The starting design is an 89-residue minibinder that lays one strand alongside a strand of its target, the circadian clock protein KaiB from Flavobacteriaceae, and rests a helix on the neighbouring surface. Every structure and outcome here reflects a prediction model's judgement of the interface, and none was measured in a laboratory.

Target sequence: MDDSSDGSSTTKHKFMLFVSGMSVKSGHAIENLRKICDQYLKDAYELEIIDISRDTEQAAIHQIVAIPTLIKTNPAPRRIILGDLSDKEKVLRILNIRE

Starting binder: SIKIGALEIKLLPDGDFLVYVWRRKGPGAPPSGGPPDEIYISLDDLIEALKNLIEIYKKEIEIVKEEEAKEELKRQIKEIKKIIKELSQ

Computed backbone of the complex, before any changes:
Amino acid sequence: MDDSSDGSSTTKHKFMLFVSGMSVKSGHAIENLRKICDQYLKDAYELEIIDISRDTEQAAIHQIVAIPTLIKTNPAPRRIILGDLSDKEKVLRILNIRE
Amino acid sequence: SIKIGALEIKLLPDGDFLVYVWRRKGPGAPPSGGPPDEIYISLDDLIEALKNLIEIYKKEIEIVKEEEAKEELKRQIKEIKKIIKELSQ
Repeated sequence: MDDSSDGSSTTKHKFMLFVSGMSVKSGHAIENLRKICDQYLKDAYELEIIDISRDTEQAAIHQIVAIPTLIKTNPAPRRIILGDLSDKEKVLRILNIRE
Repeated sequence: SIKIGALEIKLLPDGDFLVYVWRRKGPGAPPSGGPPDEIYISLDDLIEALKNLIEIYKKEIEIVKEEEAKEELKRQIKEIKKIIKELSQ
């Protein structure tokens, strides 16, 4: 993937996590994702948390049908995981984060 | 795999599911071209997501004007209910 001198690189992960502040699964998903990102990506990631109870436009744009939903938008390929992200090894494999 | 309109549901070896979601131009429309989204999901979460999709399609039926689109959405709801029943066994 592109590793130009100052642009986004294949090592900079970009995530959107769609949640609802009232959902237990949403709290678990946030906690689980932060642990994964901090441990395996350190500072090489961006995470946008979108609370669909407060921002319905983003949910409609991305066609979110259930929460929590994680979308990895970068690097390619785009990956979507629905659920609380509790199985760390599976999440890492799907997101292609670890060798 | 099981196809329903713009969805294709595939059982994975580990017991989870991969759902392909093609874009559609509107409620009840056939899937459009381009690569689908690929969603990884557990059995329990898939059942919940399918139930939510039924409710979304019911709302789409209330607002869509084309009778053919309404009938296709109704057909898809019936198929989704059947799949939920099969997954719940």

On the binder's fourth strand, Y40 forms backbone hydrogen bonds with the target's I80 and L82 and leans against its I94. Binder I39 and I41 cover target I80 and L82, while binder D37 forms a salt bridge with target R78. From the binder's first helix, D45 reaches the target's K25 and L82, and N52 and I56 meet its V65. Binder D14 and D16 pair with target K90, and D14 also with target R93.

What happens when the binder takes E38K in its fourth strand and I56Q in its first helix? The variant ranks far lower than the start, which is retained. E38 only grazes the target's R79 and I80, whereas I56 sits against its V65; after the changes, the model cannot place the binder reliably. Lysine may repel the target's arginine, and polar glutamine may be a poor partner for valine, but this trial cannot separate the two.

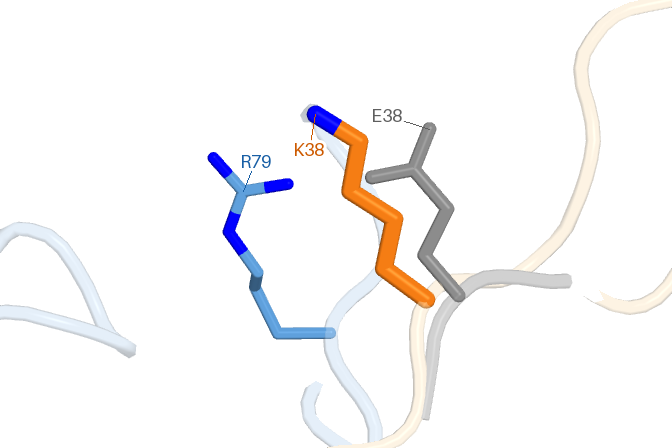
Binder change E38K is shown near target R79, with the old side chain gray, the new one orange and the target residue blue. In every panel, a dashed line is a polar contact in that particular model; the text follows the consensus of the predictions, so the two can differ.

Does G26D, in a binder loop, make a difference? The ranking is about the same, and the change is not kept. Neither glycine nor aspartate makes lasting contact with the target, so the added charge probably has little to act on.

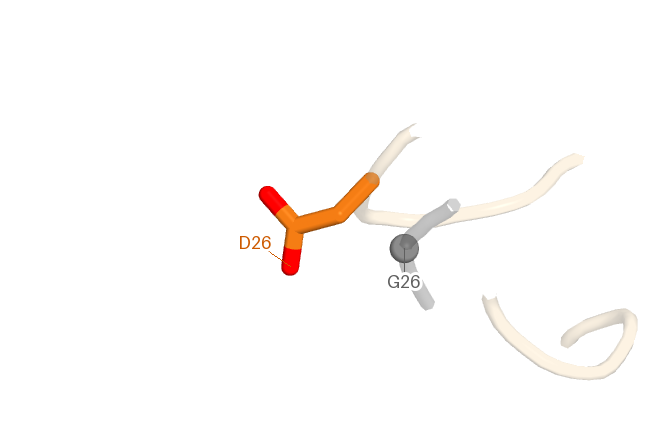
Binder change G26D is shown, with no target residue close enough to be drawn.

How does the binder fare with Y40D in the pairing strand and I63L in the first helix? By the model, it is far less likely to bind, and both changes are dropped. Y40 joins the target's strand and covers its I94, but the variant has no dependable placement. Since binder I63 has no stable contact, suspicion falls on the short, charged aspartate, a poor strand former, although neither change is tested alone.

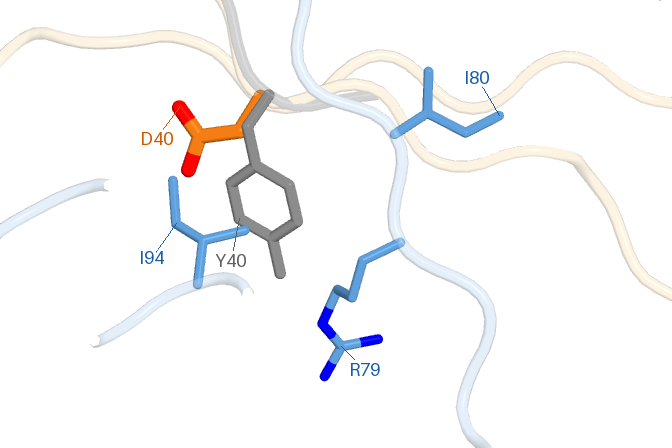
Y40D is laid onto the earlier design's pose beside target R79, I80 and I94.

What follows from D45E and I56Y, both in the binder's first helix? Predicted affinity is far lower, so the start remains the best design so far. D45 links to the target's K25 and L82, and I56 to its V65, but with the replacements the model settles on no clear arrangement. Both new side chains are larger, and either might crowd the helix away from the target.

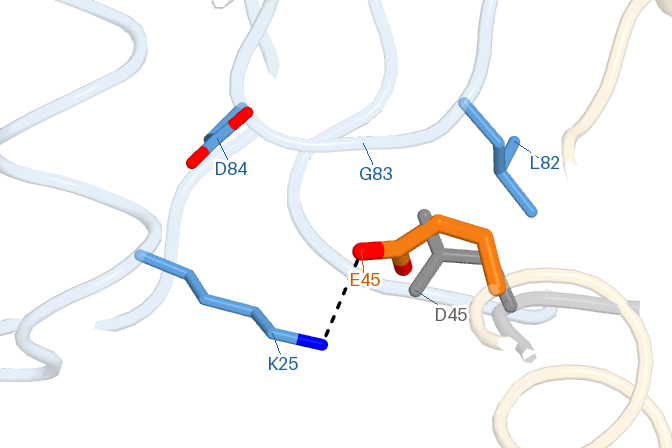
D45E appears with target K25, L82, G83 and D84.

What does I41M do in the binder's fourth strand? It is predicted to stabilize the complex greatly, and the variant becomes the best design so far. Methionine rests on target L82, as isoleucine does. Elsewhere, binder R23 gains contact with target Q63, while binder D14 loses its salt bridge to target K90 and binder N52 its hydrogen bond to target V65. These exchanges do not obviously explain so large a gain; plausibly the longer, unbranched side chain fits the leucine better.

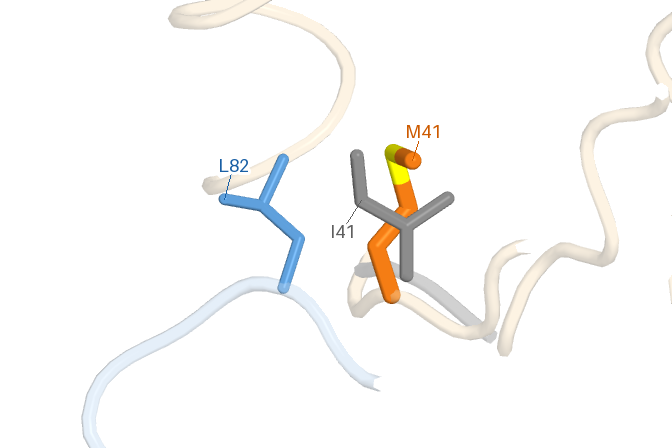
I41M is shown beside target L82.

With M41 carried forward, does D44E in the binder's first helix matter? Predicted affinity is essentially unchanged, and D44 stays. Aspartate has no regular partner here, while the longer glutamate just brushes target K25, and binder D14 picks up a salt bridge with target R93. Such exposed charge contacts may add little because water competes for them.

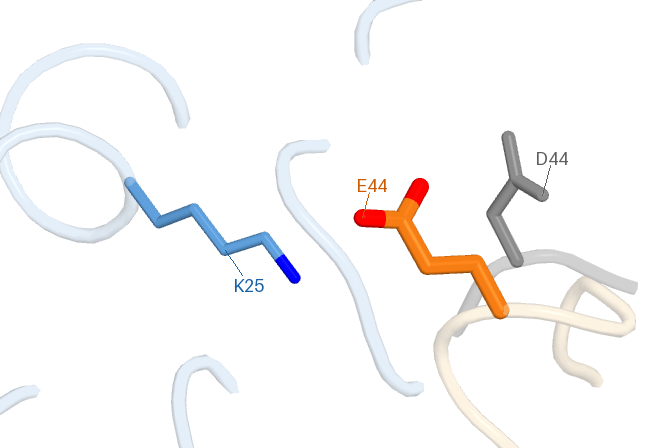
D44E is drawn with target K25.

How does the same lengthening play out as D16E, in the binder's third strand? This variant ranks lower than the best design so far and is set aside. Either acid lies against target K90 and forms a salt bridge with it. Binder D14 gains a bridge to target R93, but binder R23 comes close to the like charge of target R78. That repulsion, or the cost of ordering a more flexible side chain, could account for the decline.

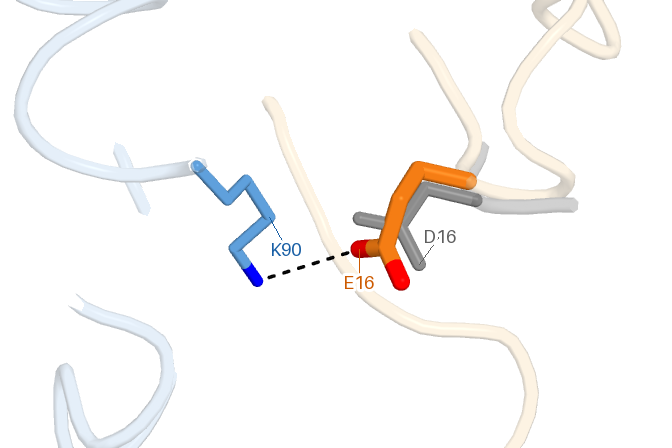
D16E is shown next to target K90.

What is the effect of Y40V alone, in the binder's pairing strand? The change is predicted to destabilize the complex severely and is not kept. Tyrosine has backbone bonds to the target's I80 and L82 and contact with its I94; with valine, no trustworthy bound structure emerges. Valine generally suits strands, so the likelier problem is a side chain too short or awkwardly shaped for this surface.

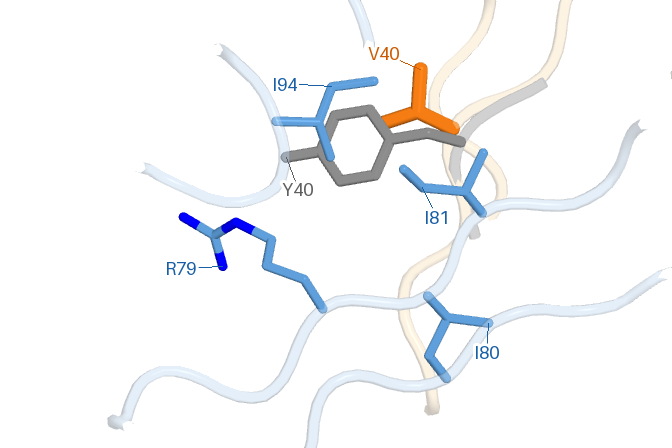
Y40V is overlaid on the earlier design's pose with target R79, I80, I81 and I94.

Where do R23K in a binder loop and I63S in its first helix leave the design? It ranks about level with the best design so far, and neither change is adopted. Binder R23 leans on the target's Q63, which lysine only skims. The binder's own position 63 has no consistent contact with the target with either residue. Unless the effects cancel, neither side chain seems crucial to the interface.

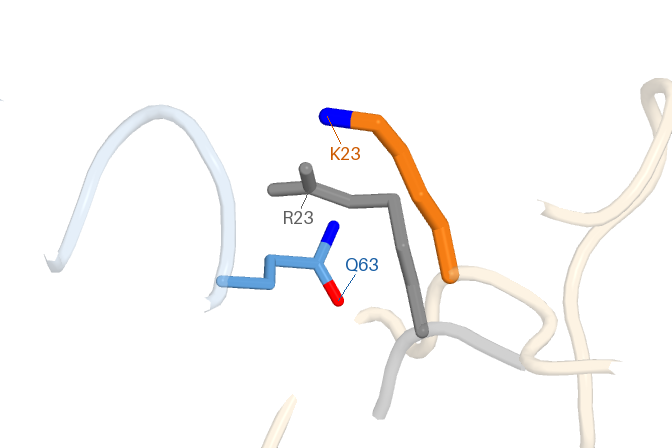
R23K appears beside target Q63.

What if the binder's loop change D14N accompanies the strand change E38W? The pair ranks far lower and is discarded. N14 loses the light touch that D14 has with the target's K90 and R93, and W38, like E38, hardly reaches target I80. Binder D16 stops packing against target K90, although binder N52 regains its bond to target V65. Removing two negative charges near basic target residues may be costly, as may exposing a tryptophan.

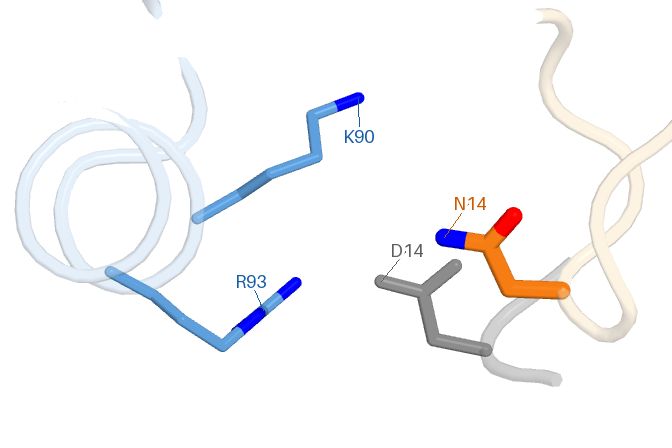
D14N is shown with target K90 and R93.

How does D14Q perform by itself in that binder loop? Predicted affinity is lower, so D14 remains. Glutamine makes a hydrogen bond to target R93, whereas aspartate only grazes that arginine and target K90. The result suggests that attraction between opposite charges, which needs no close contact, is worth more here than a neutral hydrogen bond.

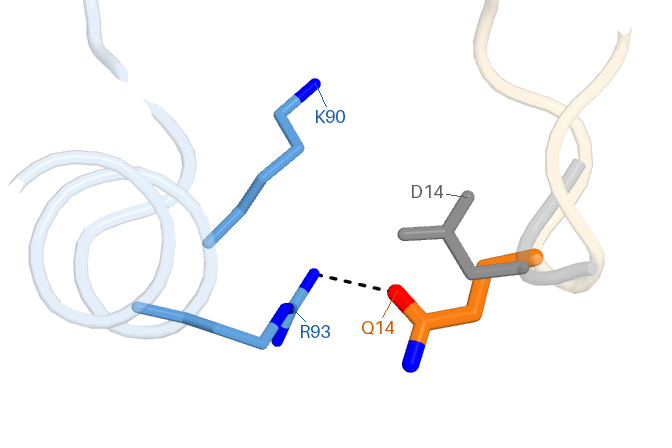
D14Q is drawn near target K90 and R93.

What does the model make of Y40I in the binder's pairing strand? It judges binding far less likely, and tyrosine is retained. The backbone pairing and the contact with target I94 give way to an uncertain placement of the whole binder. Isoleucine, like valine, branches next to the backbone, so hydrophobicity alone appears insufficient; shape and reach probably matter too.

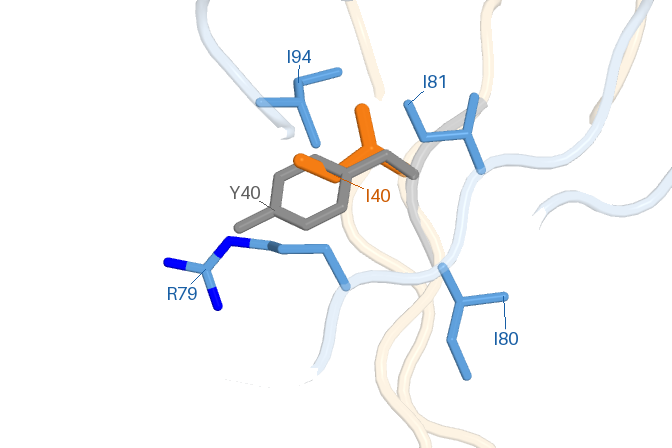
Y40I is laid onto the earlier design's pose among target R79, I80, I81 and I94.

What comes of Y40F in the binder's strand together with A49Y in its first helix? The variant ranks far higher and becomes the best design so far, carrying both changes forward with M41. F40 preserves the backbone bonds to target I80 and L82 and the contact with target I94. Where A49 scarcely reaches the target's A66 and L82, Y49 lies against its V65 and L82. Binder D37 also gains a hydrogen bond to target Q63, and binder N52 now packs against target V65 and bonds to its backbone. Filling the space over these hydrophobic residues is a plausible explanation, but neither change is isolated, so the credit belongs to the pair.

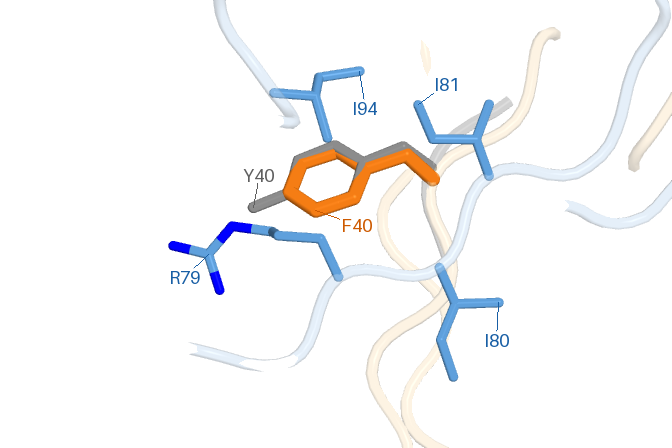
Y40F is shown with target R79, I80, I81 and I94.

How does this new binder respond to M41V in the strand and Y49M in the helix? Together they are predicted to destabilize the complex, and neither is kept. V41 still meets target L82, and M49 still meets target V65 and L82, but binder N52 and L53 no longer pack against that valine. The smaller side chains may fill the patch less snugly, though the share of each is unknown.

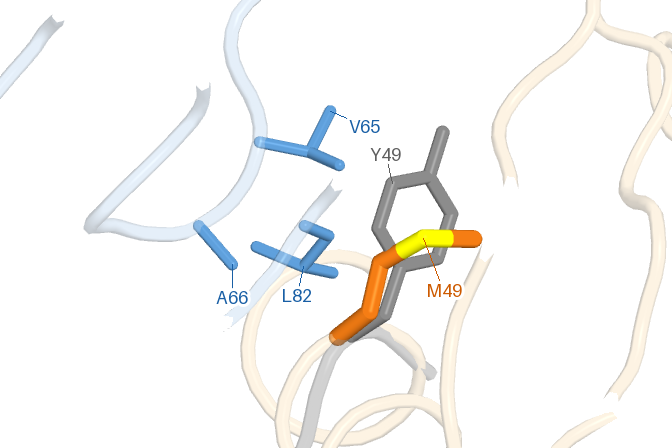
Y49M appears with target V65, A66 and L82.

What is the outcome of D16G with V21L, both in the binder's third strand? Predicted affinity falls far below that of the best design so far, and both changes are dropped. D16 rests against target K90 and pairs with its charge, while V21 only brushes target Q63; the model finds no convincing position for the variant. Glycine cannot make the salt bridge and may loosen the strand, and the larger leucine could disturb nearby packing, so either might contribute.

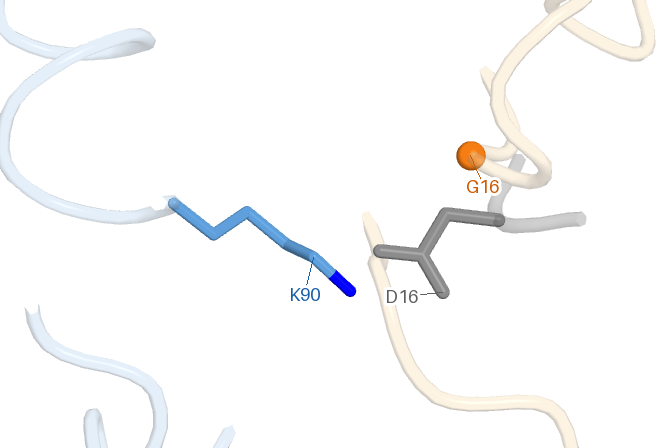
D16G is overlaid on the earlier design's pose next to target K90.

Does N52R, in the binder's first helix, shift the ranking? It hardly moves, and N52 stays. Arginine reproduces both of asparagine's interactions, lying against target V65 and hydrogen bonding to its backbone. A backbone partner needs no complementary charge, which may be why either side chain serves.

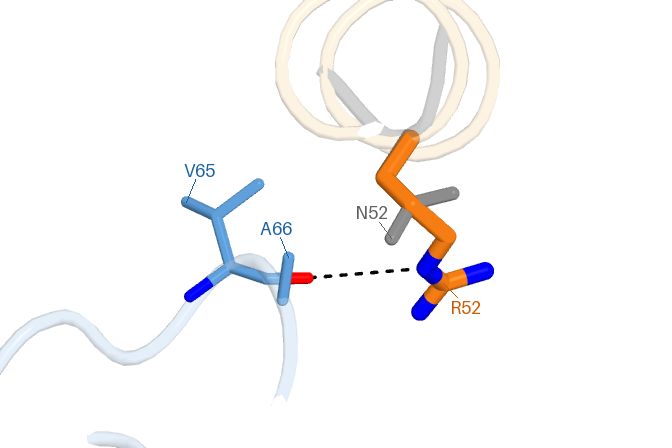
N52R is drawn beside target V65 and A66.

What results from F40E in the binder's strand plus L43P in its first helix? By the model, binding is less likely, and the changes are left behind. E40 keeps the backbone pairing and the contact with target I94, while binder position 43 engages the target in neither form. Binder D14 gains a salt bridge to target K90, but binder D37 loses its bond to target Q63 and binder R23 approaches the positive target R78. A charge on a hydrophobic surface or a proline in a helix could each do harm. The pose survives without a ring at position 40, perhaps helped by glutamate's reach or by binder Y49.

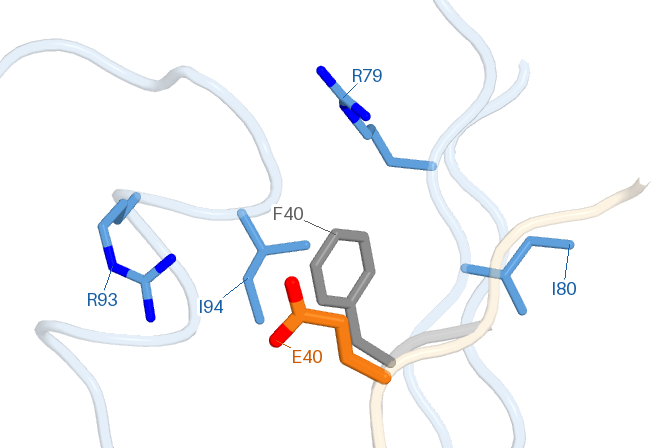
F40E is shown with target R79, I80, R93 and I94.

How does D37W, in the binder's fourth strand, compare with the best design so far? It ranks lower, and aspartate is retained. Tryptophan still lies against target I80, but gives up the salt bridge to target R78 and the hydrogen bond to target Q63. Binder R23 also stops leaning on that glutamine, while binder D14 gains a bridge to target K90. Added hydrophobic bulk apparently does not repay the lost polar contacts.

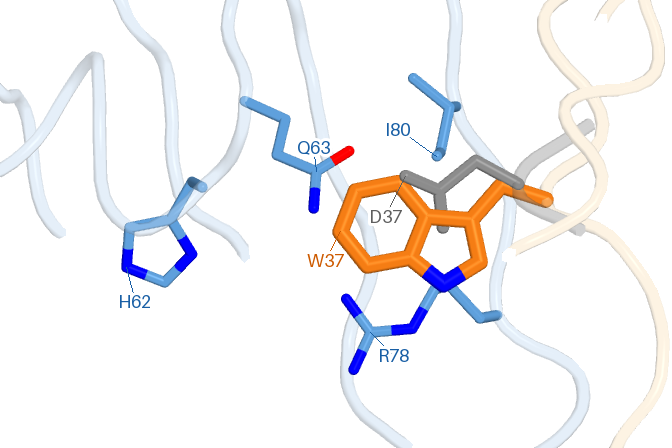
D37W is drawn among target H62, Q63, R78 and I80.

The overall best design carries I41M, Y40F and A49Y. It ranks far higher than the start, and the model is confident of its interface.

Final binder: SIKIGALEIKLLPDGDFLVYVWRRKGPGAPPSGGPPDEIFMSLDDLIEYLKNLIEIYKKEIEIVKEEEAKEELKRQIKEIKKIIKELSQ

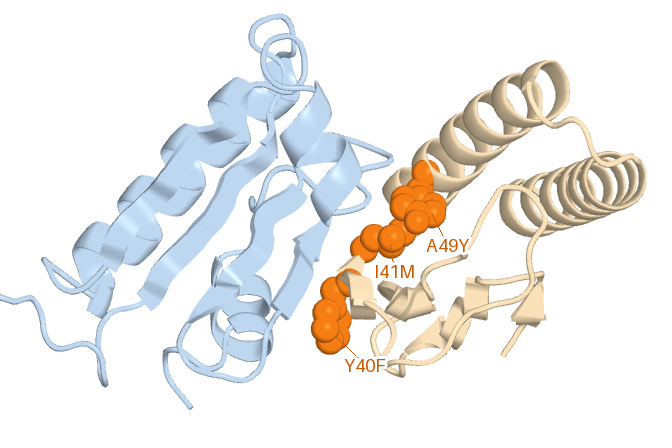
The whole final complex is shown with the target pale blue, the binder pale orange and the changed side chains F40, M41 and Y49 as orange spheres.

For this target, the predictions favor a binder strand that pairs with the backbone of target I80 and L82, with an aromatic ring at binder position 40 over target I94 and methionine at binder position 41 on target L82. Beside it, they favor a helix that covers target V65 and L82, with a large side chain such as Y49, a hydrogen-bond donor at position 52, and hydrophobic L53 and I56. Around this core, binder acids face the target's basic residues: D14 and D16 near K90, D37 at R78, and D45 and E48 at K25. The predictions argue against short or beta-branched side chains at binder position 40, against removing the charge at 14 or 37, and against lengthening D16. Replacing binder D45 or I56 also looks risky, though each is changed only in combination.